Mutating a nanobody against a mussel BED-type domain

The target is a BED-type domain-containing protein from Dreissena polymorpha.

Target sequence: MKFLPVGYNTQDLEKQAKNKWRWQWLSECDSKGMKWTDWLKKIDVCGVAYCTFCGKTINYKSNGKKALKLHCEDGNHQKIANVVKTNSVSSILAI

Starting nanobody, numbered sequentially along the chain: QVQLVESGGGVVQAGGSLRLSCAASGSDSEIPLMAWYRQAPGNVRRLVAAIVILGGYTNYEDSVRGRFTISRDNAENTVSLQMNSLKPEDTAIYYCNVYYRRSGSSPILDSWGQGTQVTVSS

Predicted starting complex, target first:
């Protein structure tokens, strides 16, 4: 897979996508203030993005932006985001 | 089960430099994040630096920003912490931490190294 640069013209790539990629989605923040642009990348696959924090693809074909929002609020994603955003001692010391 | 080995700790005078290394081994797991934490005597373990392996996003504790650099070694699953302009307050046990996934939709798990002592004398 290849990460597409911000502003890349995705029209041909996304012709068959029900929900098309929008570069404006990178301007979002999650509920904790982490910018989507810090973890969200568009790849050269129709209807699919990539989360660099979780190391996995996100399929937004059916639900568009909502799929990305659900992903970033997921516990696994937030676990990684908390480490890279703030000084965290919580999960290890709570044991 | 990902296993971690830290190296590079030691004793150094204030103003000096050290380079810590952390090697991850033991499985074909995907590793999205590696980090360094430190713990001084009587204190809680705190994040020093973190790197997202793909994409290279980094974060640093404010007290080390500009002095420490976390980086990925091209020799795979190895992360280094370059520590410059060391101060006595940097004295601590430094722990490598990795977040990993065994396969596609598996939960994110984490693992810790045994720790390496860094002592900065004035």

All structures and effects described here come from computational prediction, and real binding may differ.

Problem. The starting nanobody is our reference. What happens with N59D+Y99W, in CDR2 and CDR3?

Solution. The design ranks far lower and is dropped. In the reference, Asn59 hydrogen-bonds to the backbone of target Val84, and Tyr99 lies against target Lys79, Ile80 and Val83. The mutant has no reliable predicted placement, so we cannot tell whether the new charge or the larger ring is responsible.

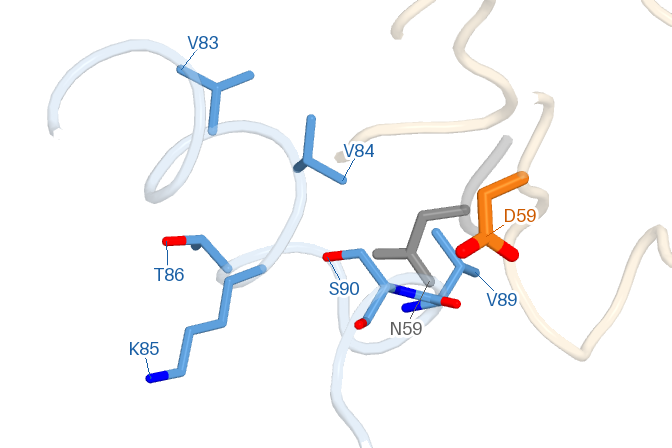
N59D near target Val83, Val84 and Lys85, with the old side chain gray, the new one orange and target residues blue. Throughout, dashed lines are the polar contacts of just the one model drawn; the text goes by what most predictions agree on, which may be fewer bonds.

Problem. How does P107D+L109E, which adds two acids to CDR3, compare?

Solution. It is predicted to bind better and becomes the reference. Position 107 only grazes target Asn76 before and after, and 109 makes no lasting contact. Their neighbors gain instead: the Ser106 backbone hydrogen-bonds to target Asn76, and Ile108 meets target Lys79. The benefit may come indirectly, from how the loop settles.

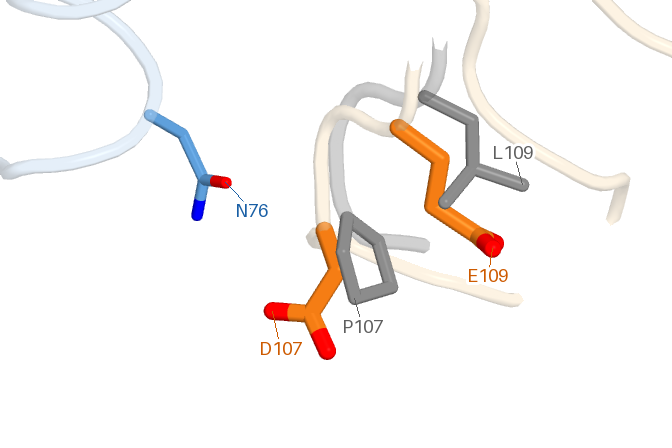
P107D+L109E with target Asn76.

Problem. What does P32L+S106D, in CDR1 and CDR3, do?

Solution. It ranks far higher, and both mutations are carried forward. Leu32 touches target Cys54 as proline did, and Asp106 keeps the backbone hydrogen bond to target Asn76. Elsewhere, Leu54 replaces Val52 against target Thr52, and Leu33 leaves target Val84. These modest changes do not explain so large a gain, and neither mutation can be credited alone.

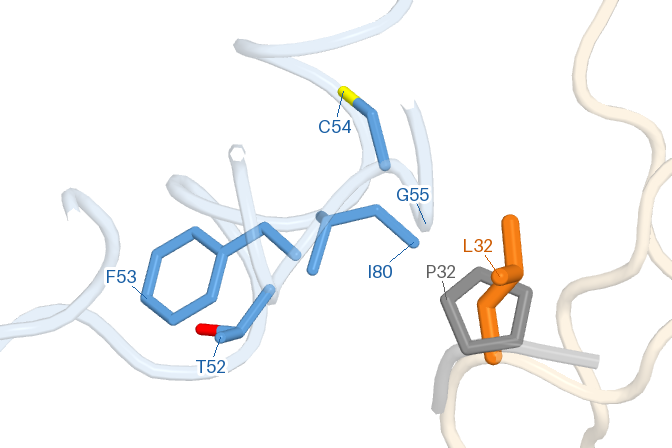
P32L beside target Phe53, Cys54 and Gly55.

Problem. Both mutations in A50L+N59F enlarge CDR2 side chains. What follows?

Solution. The pair is predicted to be deleterious, so the reference stays. Leu50 presses on target Val84, which alanine only brushed. Phe59 cannot make the hydrogen bond that Asn59 now donates to the backbone of target Lys85, and lies against target Asn87, Ser88 and Ser91. The nanobody shifts, perhaps to accommodate the bulk, and Tyr57 loses target Phe53 and its hydrogen bond to target Asp38.

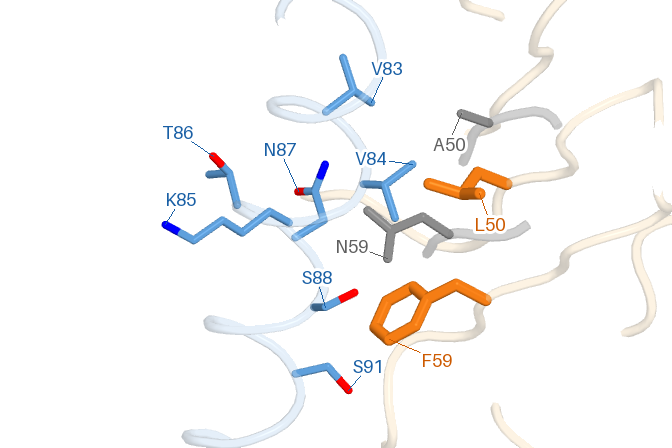
A50L+N59F with target Val84, Asn87, Ser88 and Ser91.

Problem. Staying in CDR2, how does V52L+N59D fare?

Solution. It is inferior by the score and is discarded. Leu52 keeps target Phe53 and adds Val84, but Asp59 loses the backbone hydrogen bond and hardly reaches Val84. Tyr57 also comes away from target Asp38 and Phe53. Aspartate has asparagine's shape without its hydrogen bond donor, which plausibly makes it a poor partner for backbone carbonyls.

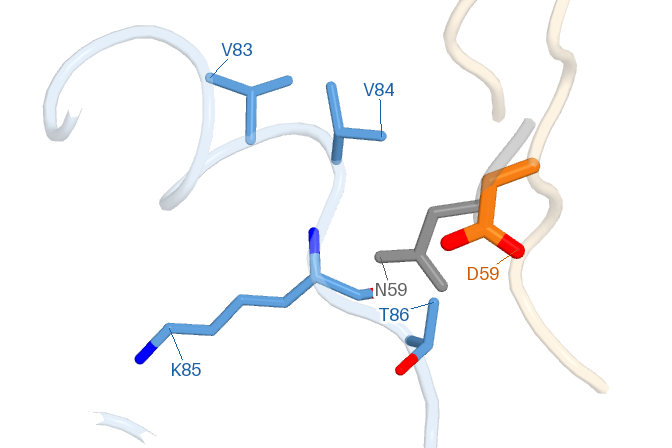
N59D alongside target Val83 through Thr86.

Problem. Now consider two glutamines in CDR3, D107Q+I108Q. What is the effect?

Solution. Binding is predicted to be worse, and we keep the reference. Ile108 contacts target Cys54, Asn76 and Ile80, while its backbone hydrogen-bonds to target Asn76 and Lys79. Gln108 loses both bonds and Cys54, and Gln107 loses a faint touch on Asn76. Isoleucine's branched, nonpolar side chain may hold the backbone where those bonds can form.

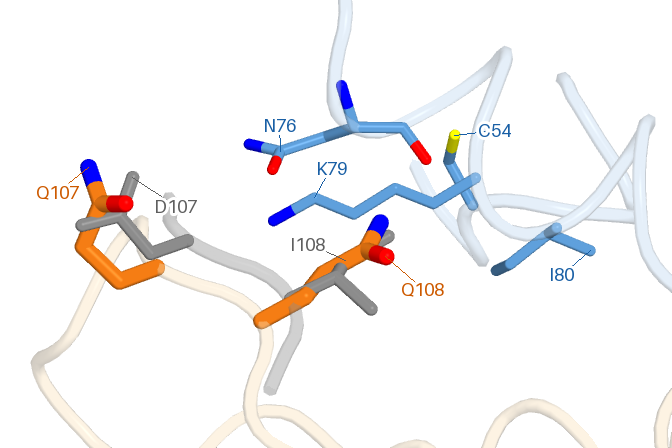
D107Q+I108Q with target Cys54, Asn76, Lys79 and Ile80.

Problem. Where does the CDR2 pair G55S+Y57L rank?

Solution. Higher, making it the new reference. Ser55 meets target Thr52, where glycine had no stable contact. Leu57 still rests against target Asp38, Phe53 and Val84, although tyrosine's hydrogen bond to Asp38 is gone. That bond is evidently dispensable here, and leucine suits the two hydrophobic neighbors, but either mutation could supply the gain.

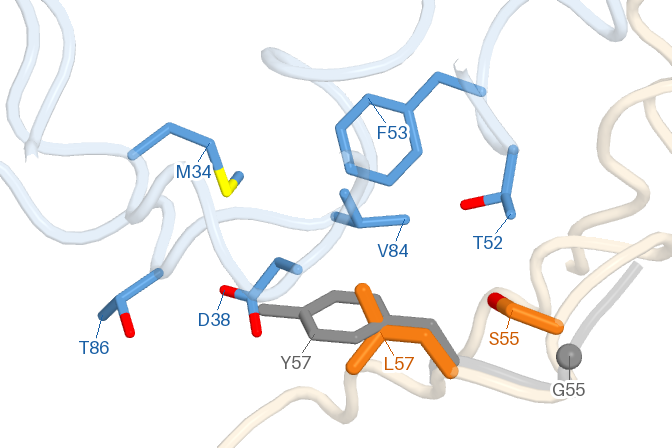
G55S+Y57L among target Asp38, Thr52, Phe53 and Val84.

Problem. L32K+Y99V puts a charge in CDR1 and a smaller residue in CDR3. What results?

Solution. The mutations are predicted to destabilize the complex and are not kept. Lys32 retains target Cys54 and adds Ile80, but Val99 reaches only Ile80, giving up Lys79 and Val83. Leu33 loses Ile80, Ser55 loses target Thr52, and Arg101 loses its hydrogen bond to the backbone of target Gly55. A new salt bridge from Asp110 to target Lys79 does not compensate. Valine is probably too short to replace the ring.

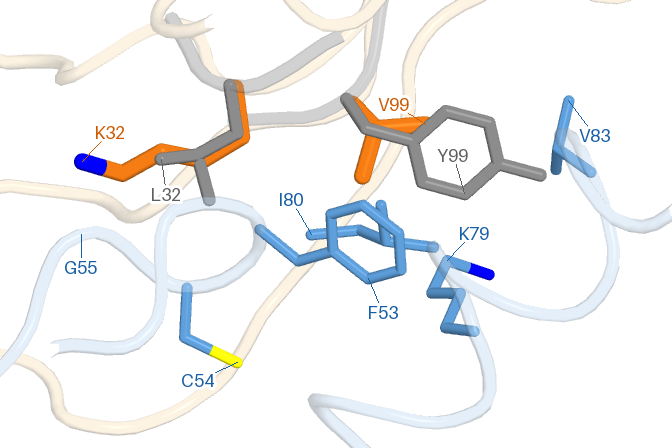
L32K+Y99V with target Cys54, Lys79, Ile80 and Val83.

Problem. What about aromatic residues at the same positions, L32W+Y99F?

Solution. This design ranks far lower, leaving the reference unchanged. Phe99 preserves tyrosine's contacts, whereas Trp32 moves from target Cys54 to Gly55. Arg101 loses its bond to that glycine's backbone, and Ile108 loses Cys54. Suspicion falls on tryptophan, whose bulk may disturb the neighboring CDR3.

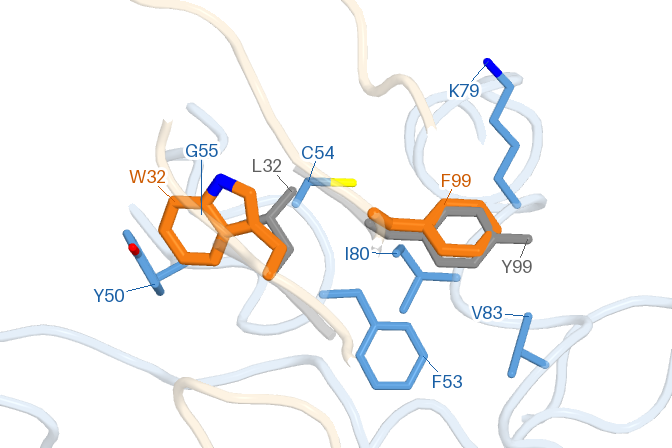
L32W+Y99F with target Cys54, Gly55, Lys79, Ile80 and Val83.

Problem. How do two valines in CDR1, L32V+L33V, perform?

Solution. They are inferior by the score, and both leucines stay. Val32 trades target Cys54 for Ile80, while Val33 keeps Ile80 and trades Val83 for Val84. Ile108 also loses Cys54. Gains elsewhere, including a salt bridge from Asp106 to target Lys56, fall short. Hydrophobicity alone seems insufficient, and leucine's shape may matter.

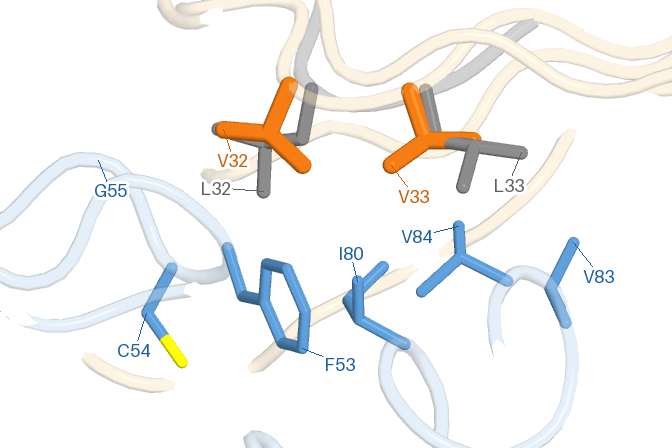
L32V+L33V near target Cys54, Ile80, Val83 and Val84.

Problem. L57H+R101H places histidines in CDR2 and CDR3. What do you expect?

Solution. The design is predicted to bind worse and is set aside. His57 keeps target Asp38 and Val84 but loses Phe53. Arg101 hydrogen-bonded to the backbone of target Cys54 and Gly55, which His101 merely skims. Histidine likely lacks the reach of arginine, whose long side chain ends in several donors.

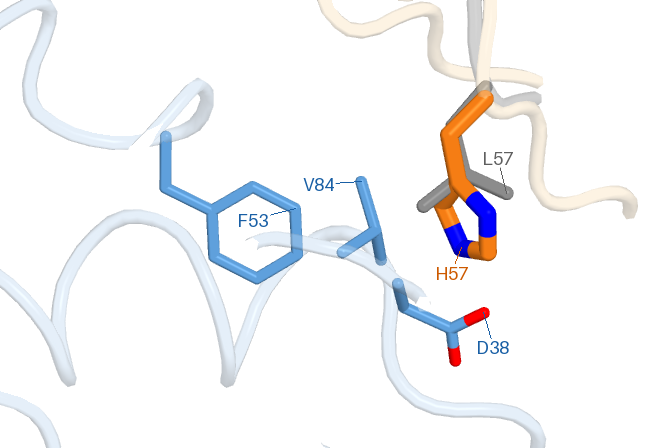
L57H with target Asp38, Phe53 and Val84.

Problem. What is the verdict on N59L+I108Y, in CDR2 and CDR3?

Solution. It is predicted to be strongly deleterious, so the reference holds. Leu59 touches target Val84 and Asn87 but cannot replace Asn59's hydrogen bond, here to the backbone of target Val83. Tyr108 stays against target Cys54, Asn76 and Ile80, yet loses contact with Lys79 and both backbone hydrogen bonds. Leu57 also loses target Phe53. Weakening two polar anchors together could explain the size of the drop.

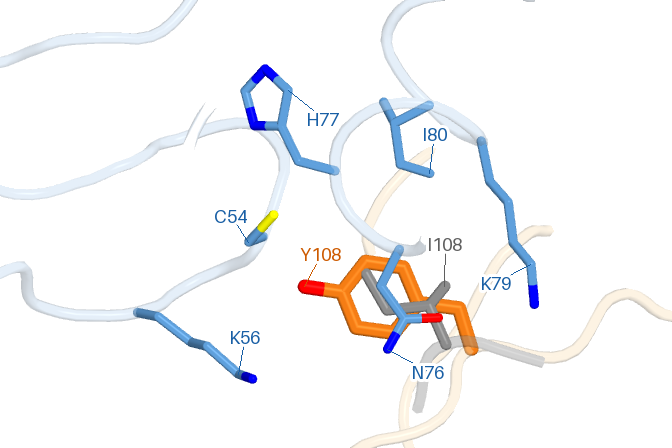
I108Y amid target Cys54, Asn76, Lys79 and Ile80.

Problem. Y99F+E109Q removes a hydroxyl and a charge from CDR3. How does it compare?

Solution. The pair is predicted to be neutral and is not adopted. Phe99 covers target Lys79, Ile80 and Val83 as tyrosine did, and position 109 still has no lasting contact. Salt bridges from Asp106 to target Lys56 and from Asp107 to target Lys79 bring no net gain. The hydroxyl appears optional, supporting our suspicion of Trp32 in L32W+Y99F.

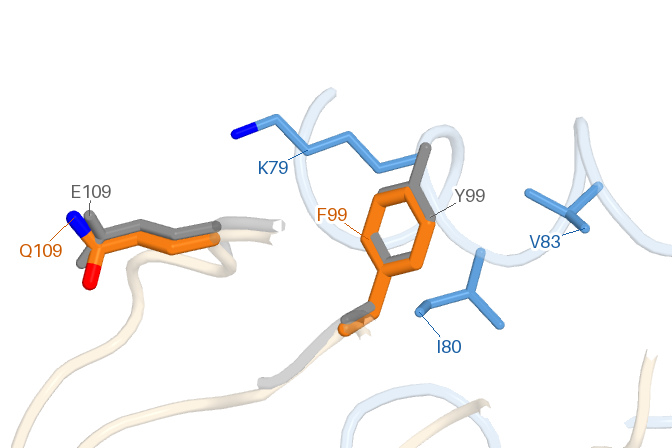
Y99F+E109Q with target Lys79, Ile80 and Val83.

Problem. Take L32I+L57R, in CDR1 and CDR2. Which way does the ranking go?

Solution. It ranks lower, and neither mutation is retained. Arg57 keeps leucine's contacts, adding a salt bridge to target Asp38 and a hydrogen bond to the backbone of target Val84. However, Val52 loses target Phe53, and Leu54 and Ser55 lose target Thr52. Ile32, like valine, exchanges target Cys54 for Ile80. The lost packing may outweigh the new polar bonds.

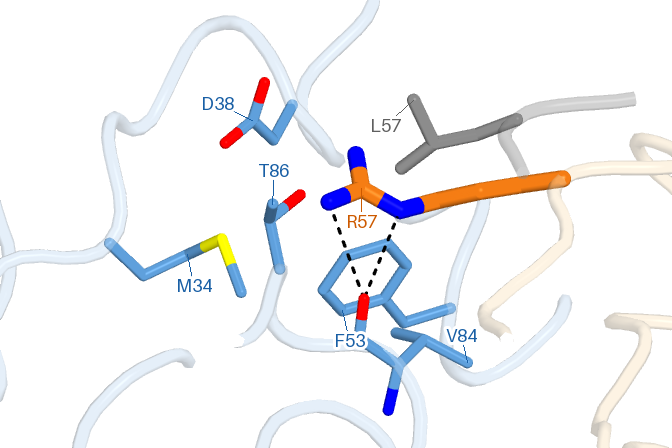
L57R near target Asp38, Phe53 and Val84.

Problem. What comes of enlarging a CDR1 residue and shrinking a CDR3 residue with L33Y+R101S?

Solution. The complex is predicted to be destabilized, and the reference remains. Tyr33 keeps target Val83, leaves Ile80 for Val84 and hydrogen-bonds to Asn87. Ser101 loses arginine's bonds to the target backbone. The nanobody shifts, with framework residues Tyr37 and Leu47 engaging target Asn87, while Leu57 loses target Phe53 and Asn59 loses target Val84. The new contacts seem a poor substitute.

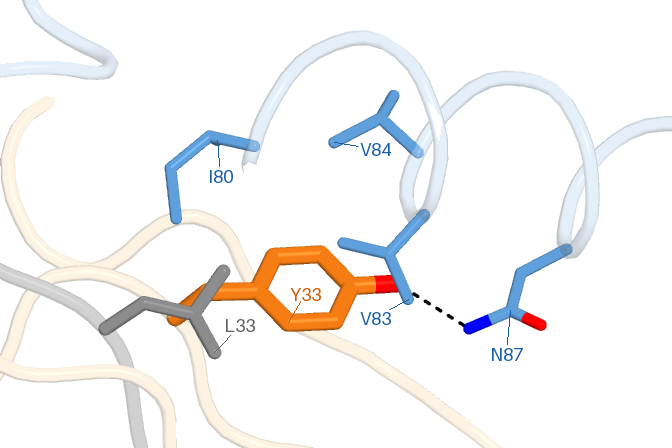
L33Y with target Ile80, Val83, Val84 and Asn87.

Problem. How does L54F+D106E, in CDR2 and CDR3, measure up?

Solution. It ranks about level, so the reference is kept. Phe54 adds target Phe3 to leucine's contacts with target Tyr50 and Thr52. Val52 gains target Val84, but Ser55 loses target Thr52. Glu106 preserves the hydrogen bond to target Asn76, which uses the nanobody's backbone. Both positions appear to tolerate a somewhat larger side chain.

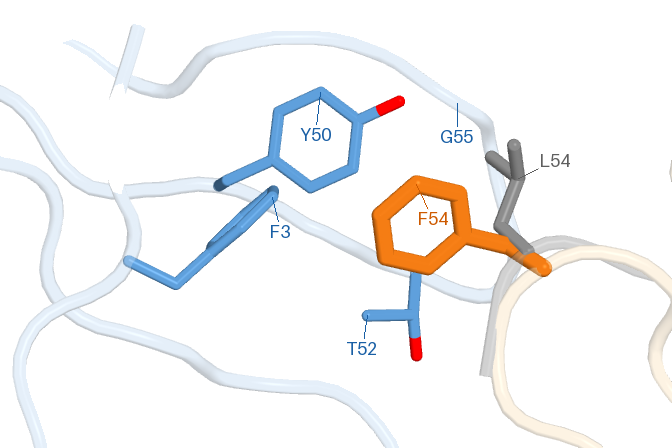
L54F beside target Phe3, Tyr50 and Thr52.

The best design carries P32L+G55S+Y57L+S106D+P107D+L109E. It ranks far higher than the start, and its interface is predicted with confidence.

Final sequence: QVQLVESGGGVVQAGGSLRLSCAASGSDSEILLMAWYRQAPGNVRRLVAAIVILSGLTNYEDSVRGRFTISRDNAENTVSLQMNSLKPEDTAIYYCNVYYRRSGSDDIEDSWGQGTQVTVSS

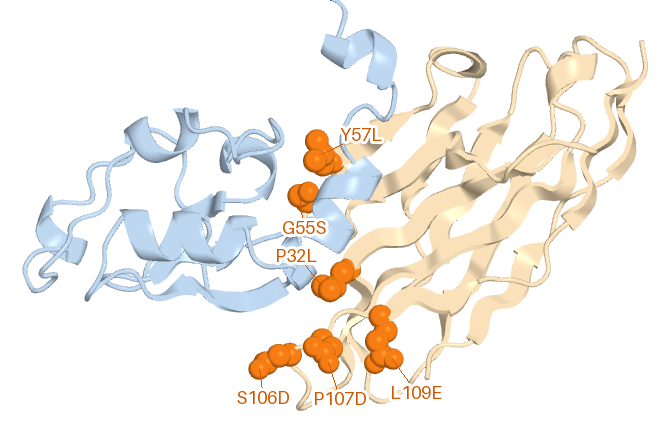
The final complex, with the target pale blue, the nanobody pale orange and the mutated side chains as orange spheres.

What does this target want? The predictions favor hydrophobic coverage of its Thr52 to Cys54 loop and the helix bearing Ile80, Val83 and Val84. On the nanobody, that means leucines at 32, 33, 47 and 57, Val52, leucine or phenylalanine at 54, and tyrosine or phenylalanine at 99, with a small serine at 55.

They also favor hydrogen bonds involving backbone atoms. Asn59 bonds to the target backbone near Val83, Arg101 to that of Cys54 and Gly55, and the backbone of Ile108 to target Asn76 and Lys79. Every design that replaces one of these three ranks lower. Acids at 106, 107 and 109 accompany gains, though the charge at 109 seems optional.

Because mutations come in pairs, individual preferences remain inferences. The predictions argue against tryptophan or β-branched residues at 32, a small residue at 99, and added bulk in designs that shift the nanobody toward target Asn87. They give no support to buying a salt bridge at the cost of existing packing.